Designing a minibinder against ribonuclease Z

This site on ribonuclease Z, a tRNA-processing enzyme, poses a mixed chemical problem. Aromatic and aliphatic side chains lie beside hydroxyls, exposed backbone and charges of both signs, so a binder must cover greasy surface while compensating polar groups for the water they lose. Every structure and outcome described here is computed, and none comes from a measurement.

The target sequence is: MAAFSVHILGCGSALPTTHHHPSSQVIDLRDKLYMIDCGEGVQRQFRHEKLHFGRLIHIFISHLHGDHCFGLPGFISTLGLLGRTGTLHVHGPEGIERFLSPILEQFCHRMPYQVEIHTIDASRHALVHEDKSVKVYSIPLSHRIPAVGYLFEEKCRARHLNKAAAEFYNIPLAEYPLIIEGSDYTTPDGRIIPNRHLTTPGTPPRRYAYCSDTEFCPSIVPIIQGVDLLYHEATFMEEDWARAKETFHSTAKEAAEIARQAGAKRLLIGHYSGRYKDVQGLLEEAQSVFKPTIAANERMRIDL

The starting binder, 79 residues long, is: MSEIDVIIKIFKSAFKIMKKHFKKAKKKGRKLNEKEKKEVLEEIRKEIEKENDKGFDFDEGWIEQFINTFKDILEERNE

The predicted pose of the binder on its target:
């Protein structure tokens, strides 16, 4: 089974804490790495996880608060020092080019590779990237500044040939690859054998949704319906709901309510306020609404 | 002036401060020492505090993240 893993490099909020790093995650899918948010110090966490810098091609920024993007200058510089030659793609909402271009100008003579900047309309659900392995869609979020989440959808997986059926219909071996890819089989006498009679479904495409930062935003539910894993900020406990509302953040209960309404298989919470001594209260609150909830922590690896 | 415009202004000011100190050290035929690196970071902090005086409420956590970002850049460029 091909890997689809999420590595947590940082899951704290803007306020400093001794327990958590600023936001950053790395998706490992079919030997490619994709980063979501780039908090300060991420290059050290990337190295600690023994992730291969050369496999990282795409960075997706949710919004332009410092705890999600201040790591970009240091990380981009590190890739250059490591001898990168391939283009790096940085995606983000309005302002990403204006933020990043002055910084790249400071590194021009030290950059052996190009950085391409892609602006995303944070107000729209749209396809923002596609390659051989994945489609990435934007998720409009509700925050003080333009903010966007990301839905990673694995591309279609090959079907499993029913060998007994193929033998029964005397299907030539040369046809097997086409049938595995989803084709029907036409017999020599013109009869069509439906693909569903010759195969079983492969594992369904896996889907990961990343939603940080946002206040309670039920409009995202249709976009993330049925995801295998939802990452959602849970900055505050419900007892601090007024603070969450004032700052355009979510409570753990609200994060779990989104997961419940969306029918997610699992919820991963993070982006914890530094006001909490530990995350157990946040986790228990979320679990009271949506039982399959996990609390993110640095160096955690979650397999989809 | 939006929050992102202020952040960009602070980044530009921080790079100018670094460039000034590197130029001074180059005239002396050497790299920045530990005292000079602390001076760079303190000047950058003062630029952030100016923006707070204008009504931008960058708290200590935000300031520390920004300073740590530039500390890493400063060390890297001092080589």

The binder's first helix lays Ile7, Ile8, Phe11 and Phe15 along a hydrophobic patch around target Phe99 and Ile103. Its third helix brings Trp62 and Phe66 against target Phe70, then continues over more polar ground. Each round alters the parent sequence, the best design so far, and is judged against it.

Round 1 tries D5S/D59N, and predicted binding is weaker. Binder Asp5, in the first helix, forms a salt bridge with target Arg98, while the loop residue Asp59 only grazes target Leu15. The variant cannot be placed reliably, so losing the charge pair is only a plausible cause.

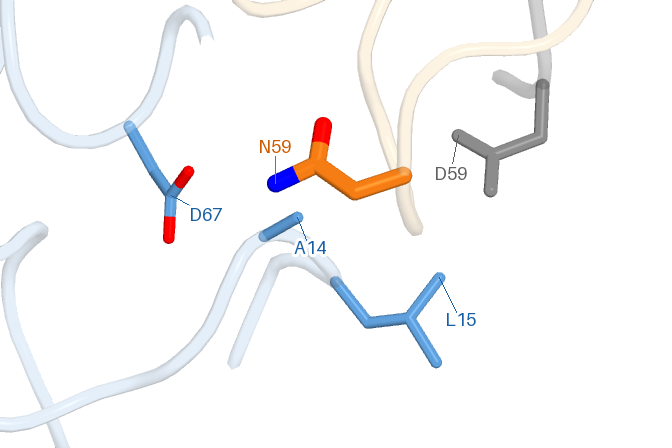
D59N, overlaid on the parent's pose near target Ala14, Leu15 and Asp67, with the old side chain gray, the new one orange and target residues blue. Here and below, any dashes link polar atoms that lie close in one sampled model; a bond that most other predictions lack is treated as absent in the text.

Round 2 makes T69A, which comes out ahead in the prediction. In the binder's third helix, threonine hydrogen-bonds to the backbone of target Phe70, whereas alanine rests against that residue. A small nonpolar group probably fits here well enough to outweigh the lost bond. Ala69 joins the parent sequence.

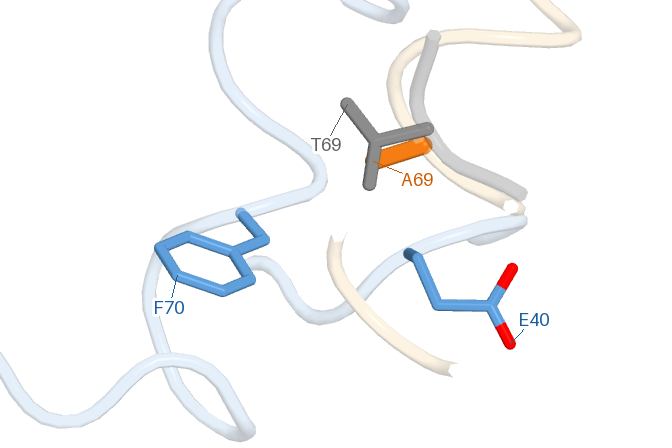
T69A beside target Glu40 and Phe70.

Round 3 introduces S2D/E76N, and predicted binding is stronger. Near the binder's N-terminus, Asp2 turns serine's glancing contact with target Arg98 into a salt bridge. In the third helix, Asn76 keeps glutamate's hydrogen bonds to target Ser77 and Thr78 and its contact with Leu81, adding packing against Ser77 and a bond to the Gly74 backbone. Either change could be responsible, and both are carried forward.

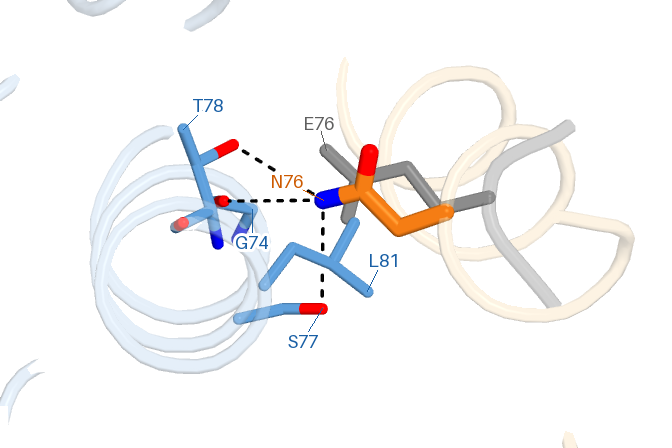
E76N among target Gly74, Ser77, Thr78 and Leu81.

Round 4, D2N/E3M/E64L, is expected to give a much weaker binder. Neutral Asn2 gives up the salt bridge to target Arg98, and Met3, like glutamate, only brushes target His65. Leu64, in the third helix, gains contact with target Pro16. The lost charge pair may matter, but the three effects cannot be separated.

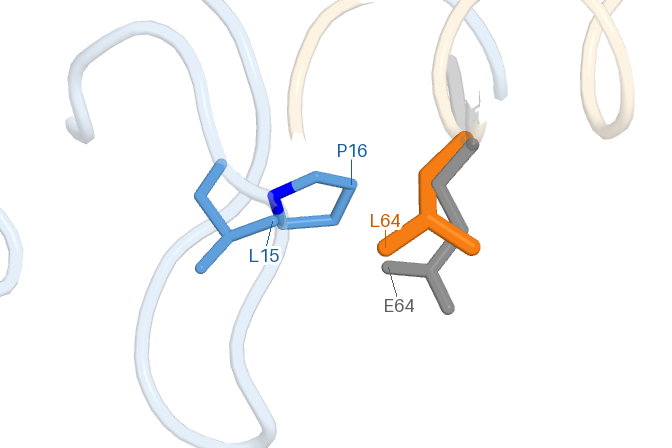
E64L near target Leu15 and Pro16.

Round 5 tests F15I/D57G, which falls far behind in the prediction. Binder Ile15 still meets target Ile103, Gln106 and Phe107 and adds Pro102, but the binder's Asp2 loses its salt bridge. A branched side chain replacing a flat ring may reseat the helix. Loop position 57 makes no lasting contact either way, though glycine could loosen the binder's fold.

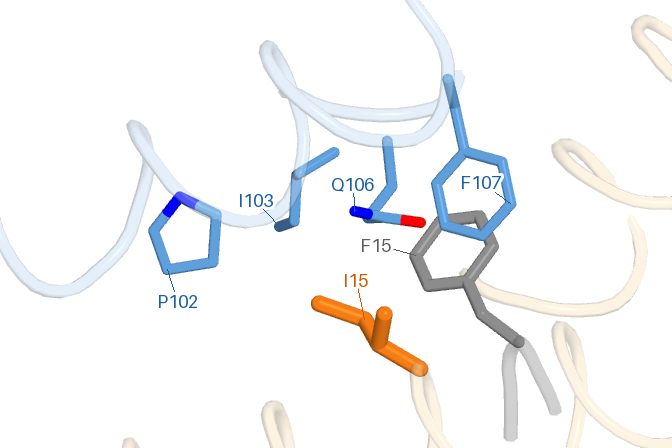
F15I against target Pro102, Ile103, Gln106 and Phe107.

Round 6 combines K12N/F15L/Q65K, and predicted binding is much weaker. Binder position 12 remains marginal, while Leu15 loses the ring's contact with target Ile103. In the third helix, Lys65 retains glutamine's hydrogen bond to the target backbone at Ala14 but not at Asp67. Poorer packing and hydrogen bonding may both contribute, despite lysine's acidic neighbours on the target.

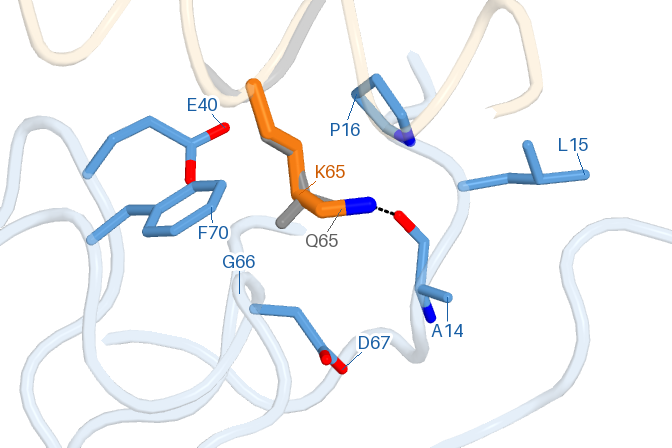
Q65K with target Ala14, Leu15, Pro16, Glu40, Gly66, Asp67 and Phe70.

Round 7 makes N76Q, which is predicted to be damaging. Glutamine preserves the hydrogen bonds to target Gly74, Ser77 and Thr78 but no longer packs against Ser77. The contacts differ little, so perhaps the longer, more flexible side chain simply costs more to hold in place.

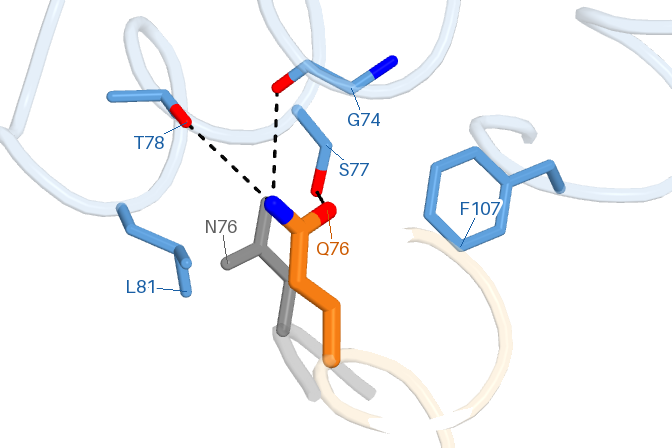
N76Q near target Gly74, Ser77, Thr78, Leu81 and Phe107.

In round 8, E3D/N76D comes out far behind in the prediction. Binder Asp3 loses a faint contact with target His65. Asp76 still touches target Leu81, but asparagine's hydrogen bonds are gone. Aspartate has nearly the same shape, yet its side chain cannot donate a hydrogen bond and is costly to bury, which may explain some of the loss.

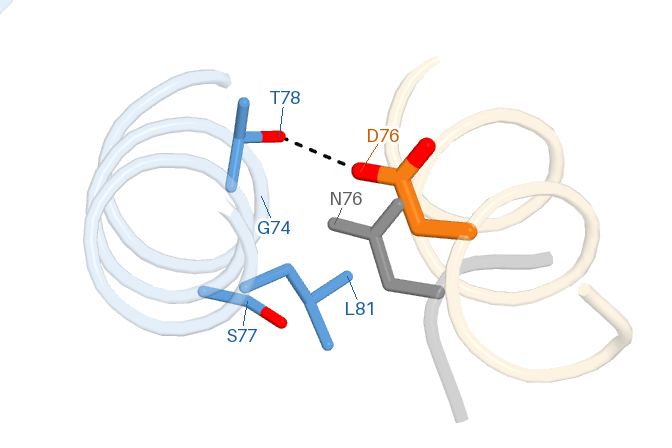
N76D among target Gly74, Ser77, Thr78 and Leu81.

Round 9 tries R77W, and the result is expected to be a weaker binder. At the end of the third helix, Arg77 lies against the like-charged target Arg110. Tryptophan removes that repulsion and bonds to Arg110 through its own backbone. However, binder Ile4, Ile8 and Trp62 lose contact with target Phe99, Pro102 and Phe70, respectively, suggesting that local relief costs packing elsewhere.

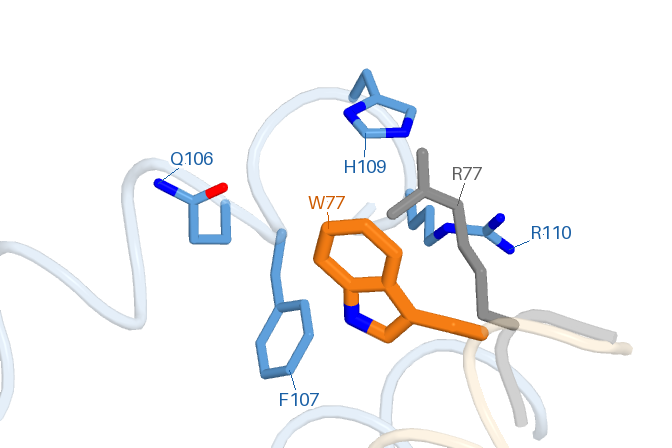
R77W near target Gln106, Phe107, His109 and Arg110.

With N76K in round 10, predicted binding is much weaker. Lysine keeps the contact with target Leu81 but makes none of asparagine's hydrogen bonds. A long, charged side chain seems poorly matched to these closely spaced, neutral polar groups.

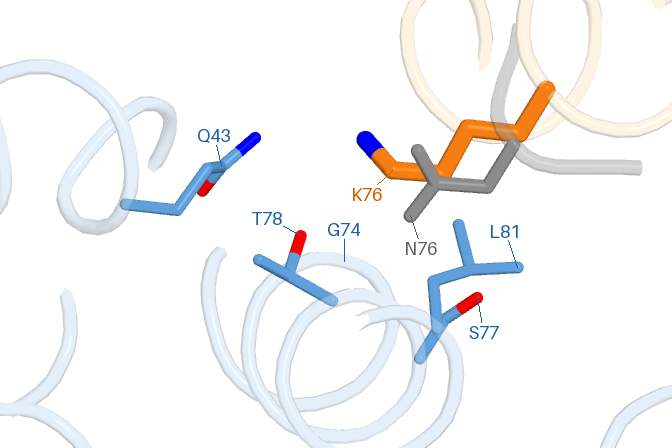
N76K with target Gln43, Gly74, Ser77, Thr78 and Leu81.

Round 11 brings E3L/K12M/N76Q, predicted to be severely damaging. Binder Leu3 only skims target Ile145, while Met12 gains packing against target Pro102, Ile103 and Gln106. Binder Gln76 loses the bond to target Gly74, and binder Lys19 its bond to target Gln106. N76Q is already unfavorable alone, and the other changes may add to the cost despite methionine's extra contacts.

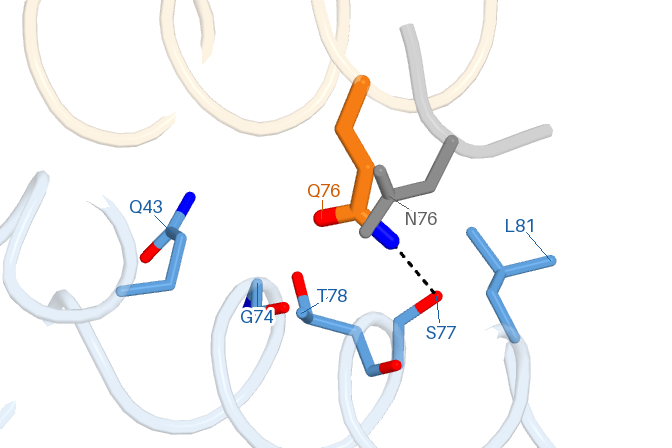
N76Q with target Gln43, Gly74, Ser77, Thr78 and Leu81.

Round 12 pairs F15I/E64S, and predicted binding is far weaker. Binder position 64 has no stable target contact before or after. Ile15 packs as in round 5, Asp2 again loses its salt bridge, and binder Ile4 leaves target Leu64 and Arg98. The repetition points toward F15I, without isolating it.

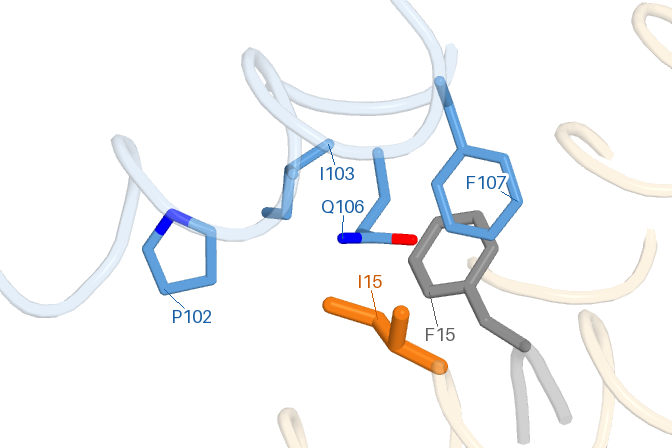
F15I beside target Pro102, Ile103, Gln106 and Phe107.

Round 13 makes F11V, which is expected to give a much weaker binder. The binder's Phe11 spans target Phe70, Pro73, Phe99 and Ile103, while valine reaches only Phe99 and Ile103. Binder Asp2 and Ile4 also lose contacts, so the large ring probably both fills the patch and seats the first helix.

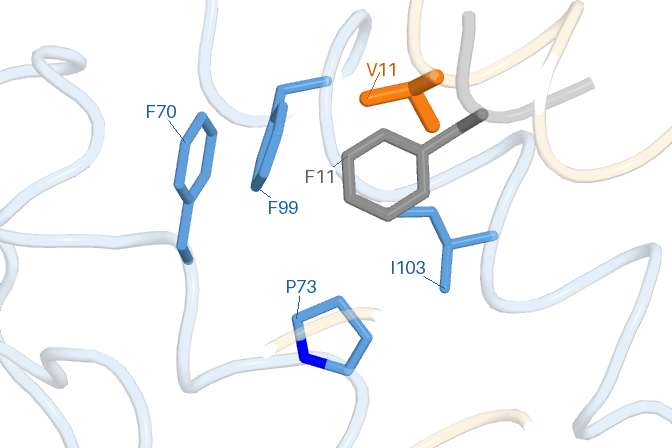
F11V facing target Phe70, Pro73, Phe99 and Ile103.

In round 14, D53K/N76D comes out behind in the prediction. Position 53, in the binder's second helix, has no persistent target contact with either residue. This time Asp76 bonds to target Ser77 and Thr78, though it loses the Gly74 bond and Ser77 packing. Keeping some bonds may be why the setback is smaller than in round 8.

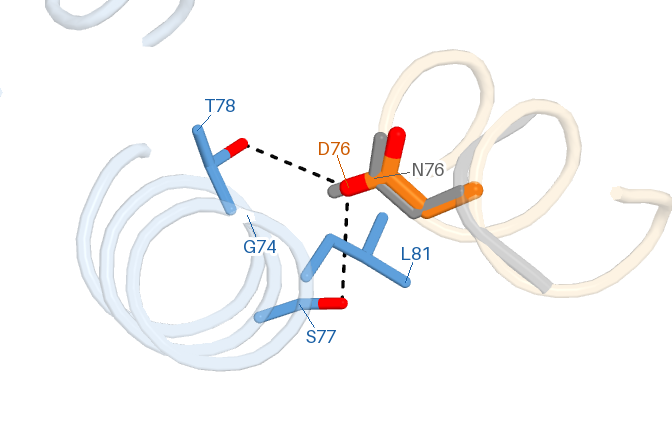
N76D beside target Gly74, Ser77, Thr78 and Leu81.

Round 15 tests I7M/E64T/E79Q, and predicted binding is stronger. Binder Met7 meets target Phe70 and Phe99, as isoleucine does, Thr64 makes no lasting contact, and the terminal Gln79 just reaches target Leu81. Binder Asn76 even loses its bond to target Gly74. Flexible methionine may fit the rings better, but the contacts do not explain the gain. All three changes are kept.

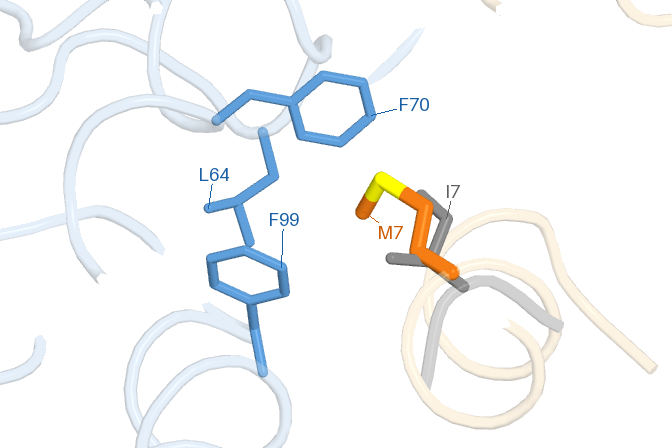
I7M near target Leu64, Phe70 and Phe99.

The best design overall carries S2D/I7M/E64T/T69A/E76N/E79Q. It comes out far ahead of the start in the prediction, with a confidently modelled interface.

Its sequence is: MDEIDVMIKIFKSAFKIMKKHFKKAKKKGRKLNEKEKKEVLEEIRKEIEKENDKGFDFDEGWITQFINAFKDILENRNQ

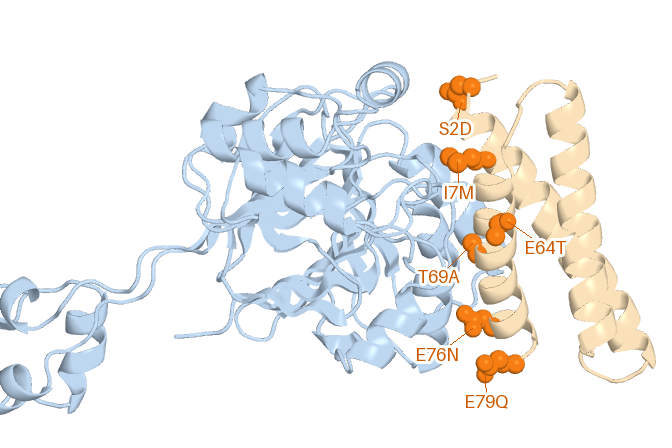
The final complex, with the target pale blue, the binder pale orange and side chains that differ from the start as orange spheres.

For this target, the predictions favor a hydrophobic centre with closely fitted polar edges. On the binder, that means an aromatic ring at position 11 and probably at 15, covering the target patch from Phe70 to Phe107, supported by Met7, Ile8, Trp62 and Phe66. Position 69 does better with alanine than threonine, and 76 with the short, neutral amide of asparagine, facing target Ser77 and Thr78.

The favored design also places acids at binder positions 2 and 5 beside target Arg98, binder Gln65 against the target backbone at Ala14, and binder Asp72 beside target Gln43 and Arg44, though none is tested alone. The predictions argue against trading the rings at 11 and 15 for branched side chains, lengthening or charging position 76, or putting tryptophan at 77.